# Single-residue edits to a minibinder against a Stenotrophomonas transcriptional regulator

The target was a helix-turn-helix transcriptional regulator from Stenotrophomonas.

Target sequence: MDMEVGTLSARIRFARVSSGLSQTELAKALGVNRATVGHWEREDGFSPTVDHLLDMARVMNVSMSWLAAGEDMKPSSEAGGTRSNLEARMVALSKHLPTPFLLHVVALMESAETYI

Starting binder sequence: SNMSVEEMRARLEAIKAFIEDSLANDPYLTEEERKKLQTMKAKVERLLGSLDEIEAGGLSEEEREALETEVENQVYDLEWVVGLGKKKQAANQ

Predicted complex (target, then binder):
Amino acid sequence: MDMEVGTLSARIRFARVSSGLSQTELAKALGVNRATVGHWEREDGFSPTVDHLLDMARVMNVSMSWLAAGEDMKPSSEAGGTRSNLEARMVALSKHLPTPFLLHVVALMESAETYI
Amino acid sequence: SNMSVEEMRARLEAIKAFIEDSLANDPYLTEEERKKLQTMKAKVERLLGSLDEIEAGGLSEEEREALETEVENQVYDLEWVVGLGKKKQAANQ
């Protein structure tokens, strides 16, 4: 059996265990039932919402691009990034984000343009 | 649960030994992987403490059964991640 973290379900479980969290503890941090976390970690379970994926990435301190798509990325905790570093990270994230995430990101960026 | 406290303890000690060996001897660990292993080691130590609490006999039967189930579930989780680590180490040979 290929036990790689090639699926979203497997990456969620890997990130949780690597963060030292039980399913109950992750559920509490996200404001959901433990059973919901269990479903997310099963290949035949339902997928998390976009908002839950973002919260998971923050809570478990993993990059959103790795969680959502499995892309290797530098840790998002790198402090003091320059503008060009931030732009490079945005491009790398966009390559593998699911379309619903990209739509949210683009909408946010378009909204911000009205204040420049 | 399907696993005795004695068996849970033995498997947690084996997980801890793998983590300690990896931290000491794996030349391919990244800084991020090292932090994850240290976090997992701390969890293993807390779970061993939970087994000590179960064996101390101060818990109600409901509390003991819930804690045993929780420890058992986390043993399976940790073994799954250790299995991934062993495959990675084998691939680096």

All structures and effects were computed rather than measured, with each outcome drawn from a comparison of predicted interfaces.

## L78->V

The edit L78->V, in binder helix 3, gave a large predicted loss of binding relative to the starting design. Leucine had rested against target V17, whereas the mutant could not be placed reliably on the target. Valine is shorter and less favorable in a helix, so it may have supported this nonpolar contact poorly.

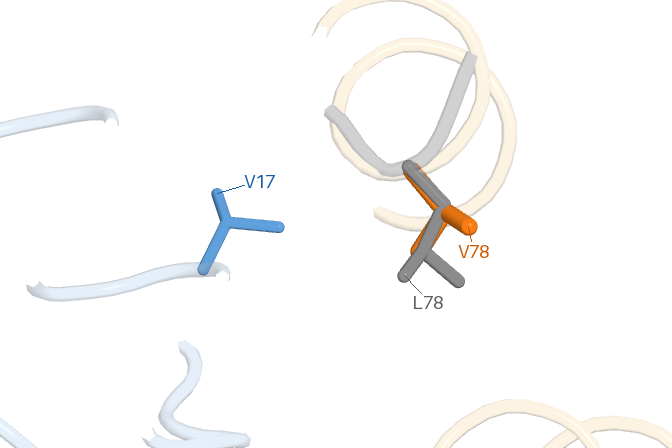
L78->V beside target V17, overlaid on the earlier pose, with the old side chain in gray, the new one in orange and the target in blue. Each close-up shows one of several predicted models, with close polar atoms joined by dashes; only those that persist from model to model count as bonds in the text.

## K36->N

K36->N, in helix 2, was predicted to strengthen binding greatly, and the mutant became the incumbent. Both lysine and asparagine lay against target S18, so the contacts did not explain the gain. One possibility is that removing a positive charge suited a target surface carrying R13 and R16.

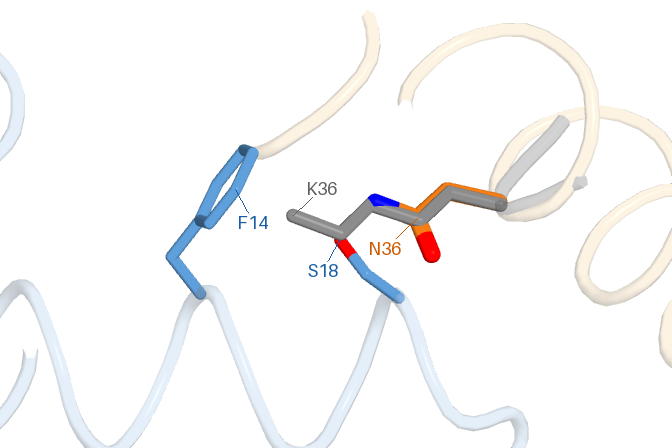
K36->N with target F14 and S18.

## V81->G

Predicted affinity decreased sharply with V81->G in helix 3. Valine had covered target F14 and V17. The mutant adopted a different pose, in which the backbone of binder G81 formed hydrogen bonds with target N33 and T36. Glycine offers no nonpolar side chain and tends to loosen helices, which probably undermined the original arrangement.

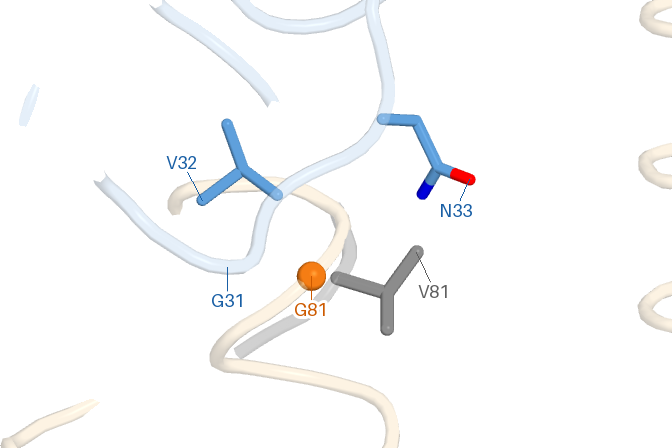
V81->G with target G31, V32 and N33, the old binder overlaid on the new pose.

## W80->F

W80->F was predicted to impair binding severely. The tryptophan, in helix 3, had spread across target A10, R13 and F14, and with phenylalanine the binder's position became uncertain. An aromatic ring alone was apparently insufficient in this design, perhaps because the patch called for the broader surface of the indole.

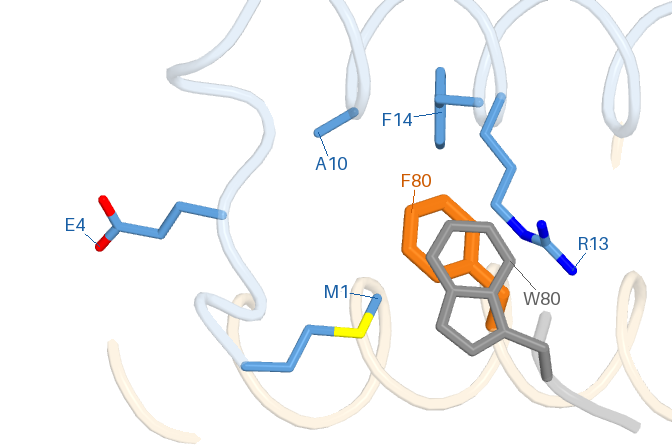
W80->F with target M1, E4, A10, R13 and F14.

## E32->Q

The modelled interaction got stronger with E32->Q, making K36->N + E32->Q the incumbent. Neither glutamate nor glutamine at this helix 2 position kept a consistent contact with the target, and a hydrogen bond from binder E70 to target S22 was lost. The contacts therefore did not account for the gain, which may have been an indirect effect of neutralizing the side chain.

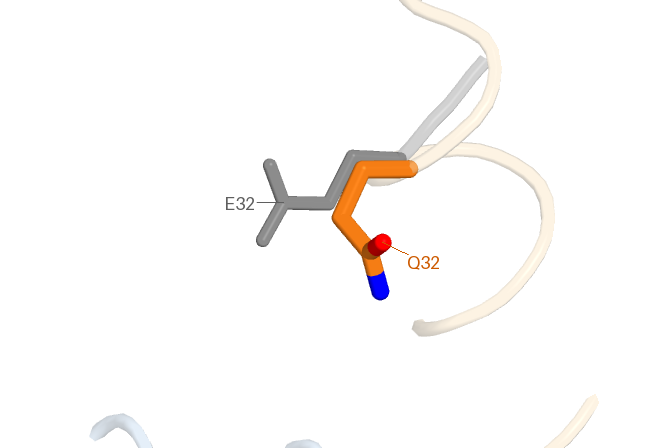
E32->Q, with no target residue near enough to be drawn.

## K43->I

A large predicted loss followed K43->I in helix 2. Lysine had lain against target G20, donated a hydrogen bond to its backbone and formed a salt bridge with target E25. The mutant had no well-defined placement. Isoleucine can supply neither the charge nor the hydrogen bond, which likely made it a poor partner for this polar part of the site.

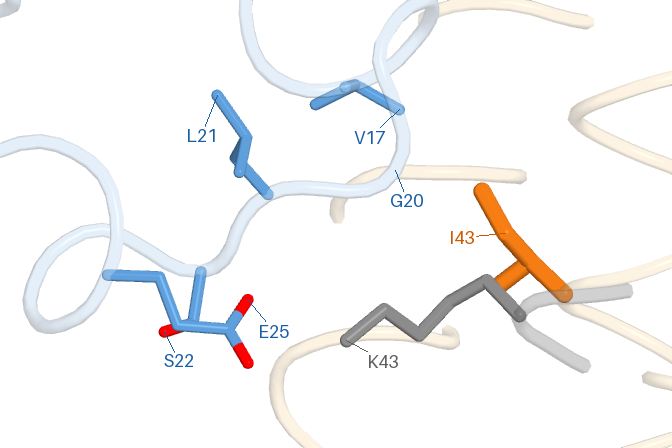
K43->I with target V17, G20, L21, S22 and E25.

## L78->W

L78->W was predicted to weaken binding greatly. In place of the incumbent's contact between leucine and target V17, no dependable complex emerged. Since both the smaller valine and the much larger tryptophan fared badly, the position appeared to need leucine's size and shape as well as its hydrophobicity.

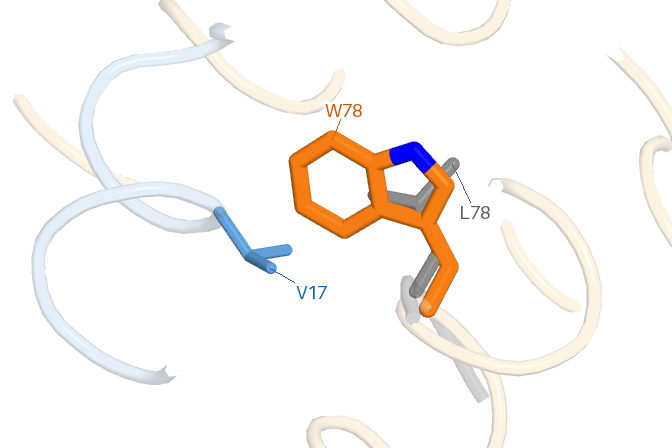
L78->W beside target V17, overlaid on the earlier pose.

## M40->H

With M40->H, in helix 2, the modelled interaction got much weaker. Methionine had touched target S18, while histidine met target V17 instead. Binder N36, T39 and L78 also lost their respective contacts with target S18, S19 and V17. Replacing a flexible chain with a rigid, polar ring may have disturbed the fit of these neighbors.

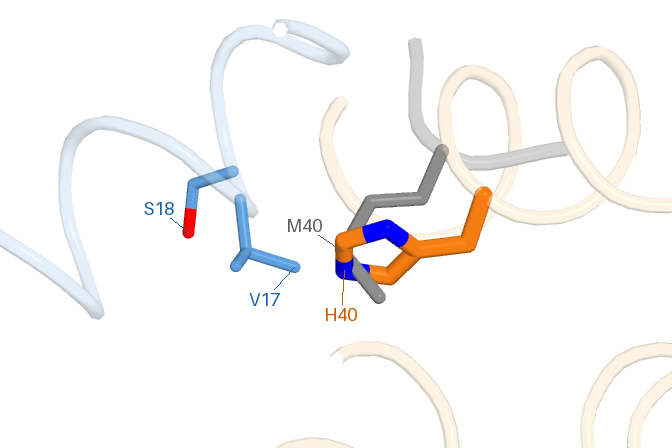
M40->H with target V17 and S18.

## D77->Y

D77->Y, in helix 3, caused a steep decrease in predicted affinity. Aspartate had formed salt bridges with target R13 and R16 while sitting against target V17, and the mutant could not be positioned with any certainty. The bulky, neutral tyrosine presumably deprived the arginines of their countercharge.

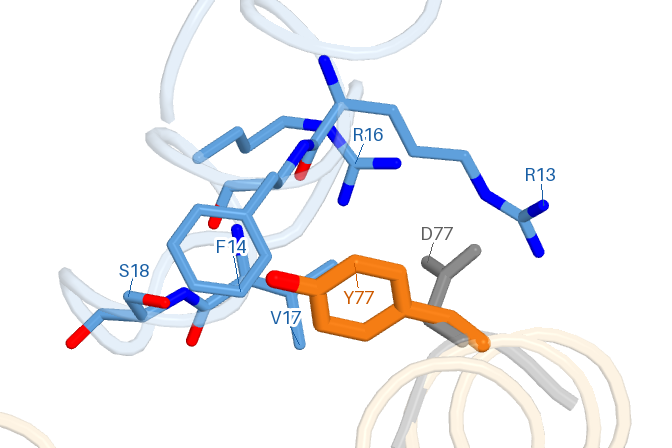
D77->Y overlaid on the earlier pose, with target R13, F14, R16, V17 and S18.

## M40->Y

M40->Y was predicted to impair binding. Tyrosine kept methionine's contact with target S18, added a hydrogen bond to it and reached target V17. As with histidine, however, binder N36, T39 and L78 parted from target S18, S19 and V17. The ring's new interactions seemed not to repay what was lost around it.

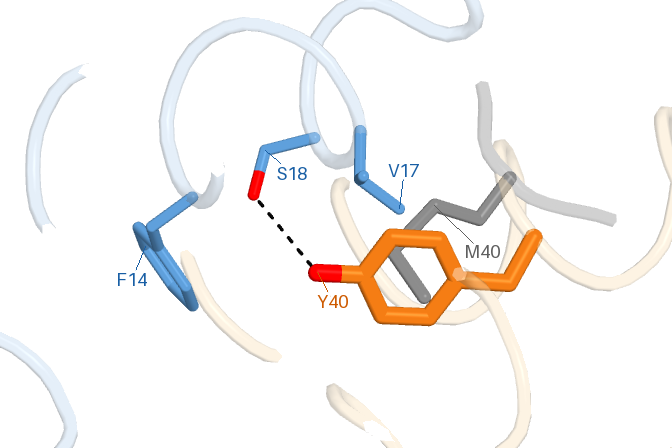
M40->Y with target F14, V17 and S18.

## L84->F

Predicted affinity was essentially unchanged by L84->F in helix 3, and the incumbent kept its leucine. That residue touched target F14, whereas phenylalanine also reached target M3 and V5. Binder M40 gained a contact with target V17, but binder W80 lost its contact with target V5. The larger side chain may have redistributed the nonpolar packing without improving it.

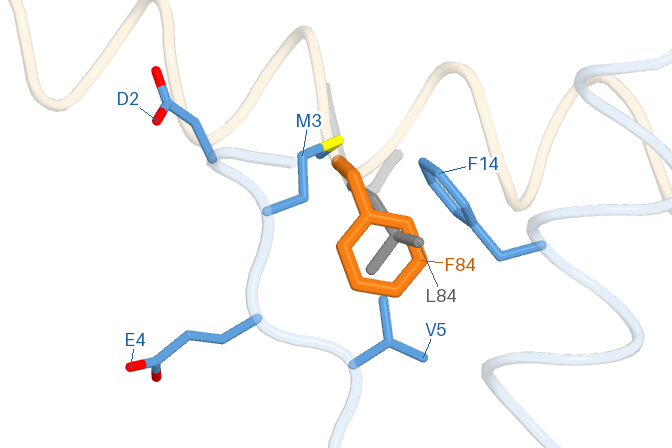
L84->F with target D2, M3, E4, V5 and F14.

## M40->W

The modelled interaction got weaker with M40->W. Where methionine had met only target S18, tryptophan also lay against target V17 and donated a hydrogen bond to its backbone. Binder N36, T39 and L78 lost the same contacts as with histidine and tyrosine. This recurring pattern suggested that rings at position 40 kept the surrounding residues from seating properly.

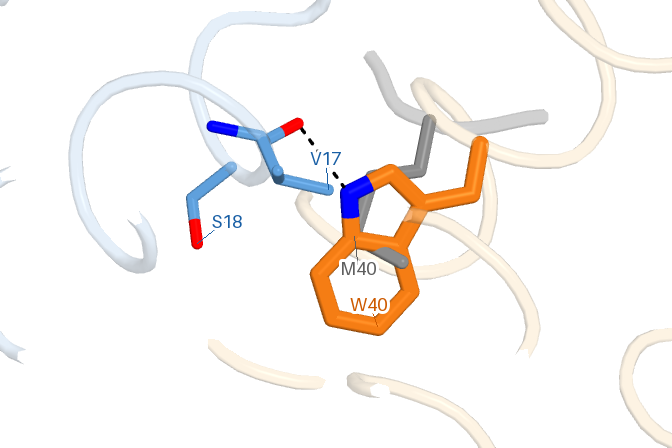
M40->W with target V17 and S18.

## W80->F

W80->F, now made in the incumbent carrying K36->N + E32->Q, gave a predicted loss, though a milder one than before. Phenylalanine retained tryptophan's contacts with target A10, R13 and F14 but did not reach target V5, and binder Q74 came away from target S22. The result was again consistent with the smaller ring covering too little of the patch.

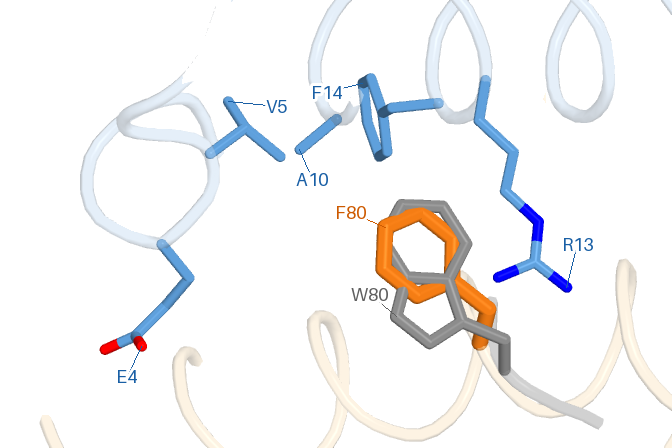
W80->F with target E4, V5, A10, R13 and F14.

## W80->R

Predicted affinity decreased greatly with W80->R. Tryptophan had spanned target V5, A10, R13 and F14, while the arginine mutant lacked a trustworthy binding mode. Like phenylalanine, arginine lacks the broad indole surface, and it would probably also bring a positive charge close to target R13 on an otherwise nonpolar patch.

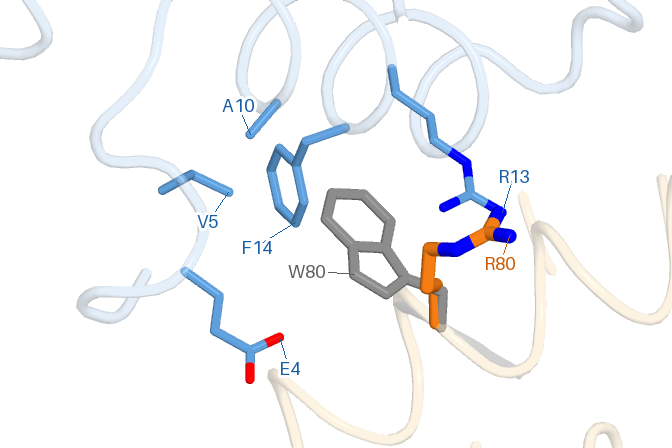
W80->R overlaid on the earlier pose, with target E4, V5, A10, R13 and F14.

## E70->H

E70->H, in helix 3, was predicted to weaken binding severely. Glutamate had only grazed target S22 and T24, yet the mutant's placement was unresolved. Such marginal contacts did not explain a loss of this size, although the negative charge may have mattered at longer range.

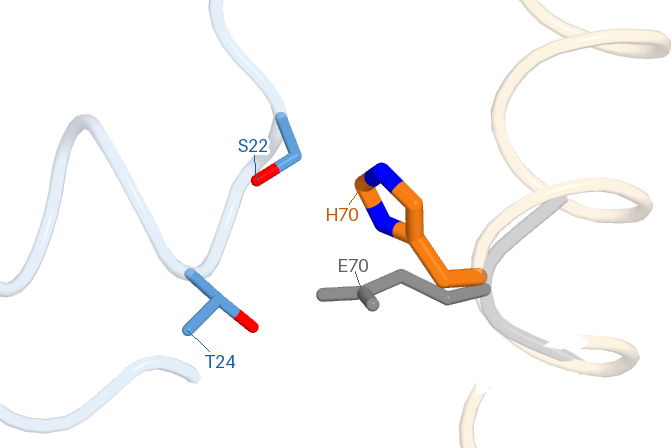
E70->H overlaid on the earlier pose, with target S22 and T24.

## M40->R

M40->R produced a large predicted loss. Methionine had nestled against target S18, but no reliable arrangement was obtained with arginine. Arginine is flexible, so ring rigidity could not explain every loss at this position. Taken together, the mutants suggested a preference for a slender, uncharged side chain.

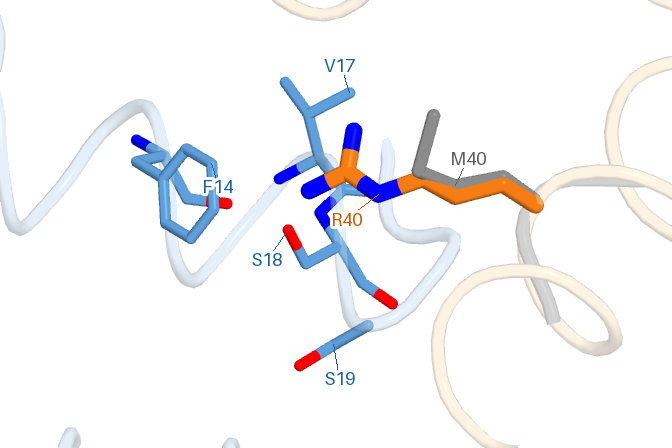
M40->R overlaid on the earlier pose, with target F14, V17, S18 and S19.

## D77->T

The modelled interaction got far weaker with D77->T. Aspartate had paired with target R13 and R16 beside target V17, and the mutant had no convincing position on the target. Because the small threonine fared badly, as the large tyrosine had, loss of the negative charge was a likelier common cause than bulk.

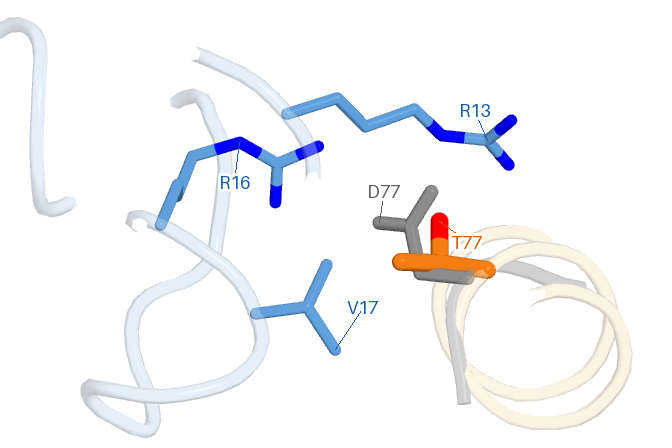
D77->T overlaid on the earlier pose, with target R13, R16 and V17.

## Final design and interface preferences

The best design overall was K36->N + E32->Q, which was predicted to bind much more strongly than the starting design and had a confidently modelled interface.

Final binder sequence: SNMSVEEMRARLEAIKAFIEDSLANDPYLTEQERKNLQTMKAKVERLLGSLDEIEAGGLSEEEREALETEVENQVYDLEWVVGLGKKKQAANQ

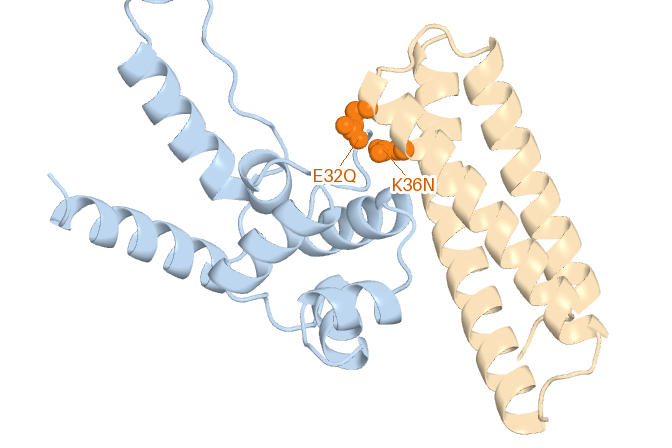
The final complex, with the target in pale blue, the binder in pale orange and the side chains introduced by K36->N + E32->Q as orange spheres.

The predictions favored a binder that covered the target's nonpolar surface around F14 and V17 and paired with the charges beside it. On binder helix 3, this meant a broad aromatic at W80 over target V5, A10, R13 and F14, aliphatic side chains at L78 and V81 against target V17, and a carboxylate at D77 for target R13 and R16. Binder position 84 accepted leucine or phenylalanine, and glutamate was preferred to histidine at position 70.

On binder helix 2, the predictions favored a positively charged hydrogen-bond donor at K43 for target G20 and E25, and a slender, nonpolar M40 against target S18. Neutral amides were preferred to the original charged residues at positions 36 and 32, for reasons the contacts left open. Binder T39 and Q74 touched target S19 and S22, respectively, but were not varied.

The predictions argued against removing the binder's charges at positions 43, 70 and 77, resizing L78, replacing the indole of W80, putting glycine at 81, or placing a ring or a positive charge at 40. Added contacts at an edited residue brought no predicted benefit in the mutants where neighboring residues lost theirs.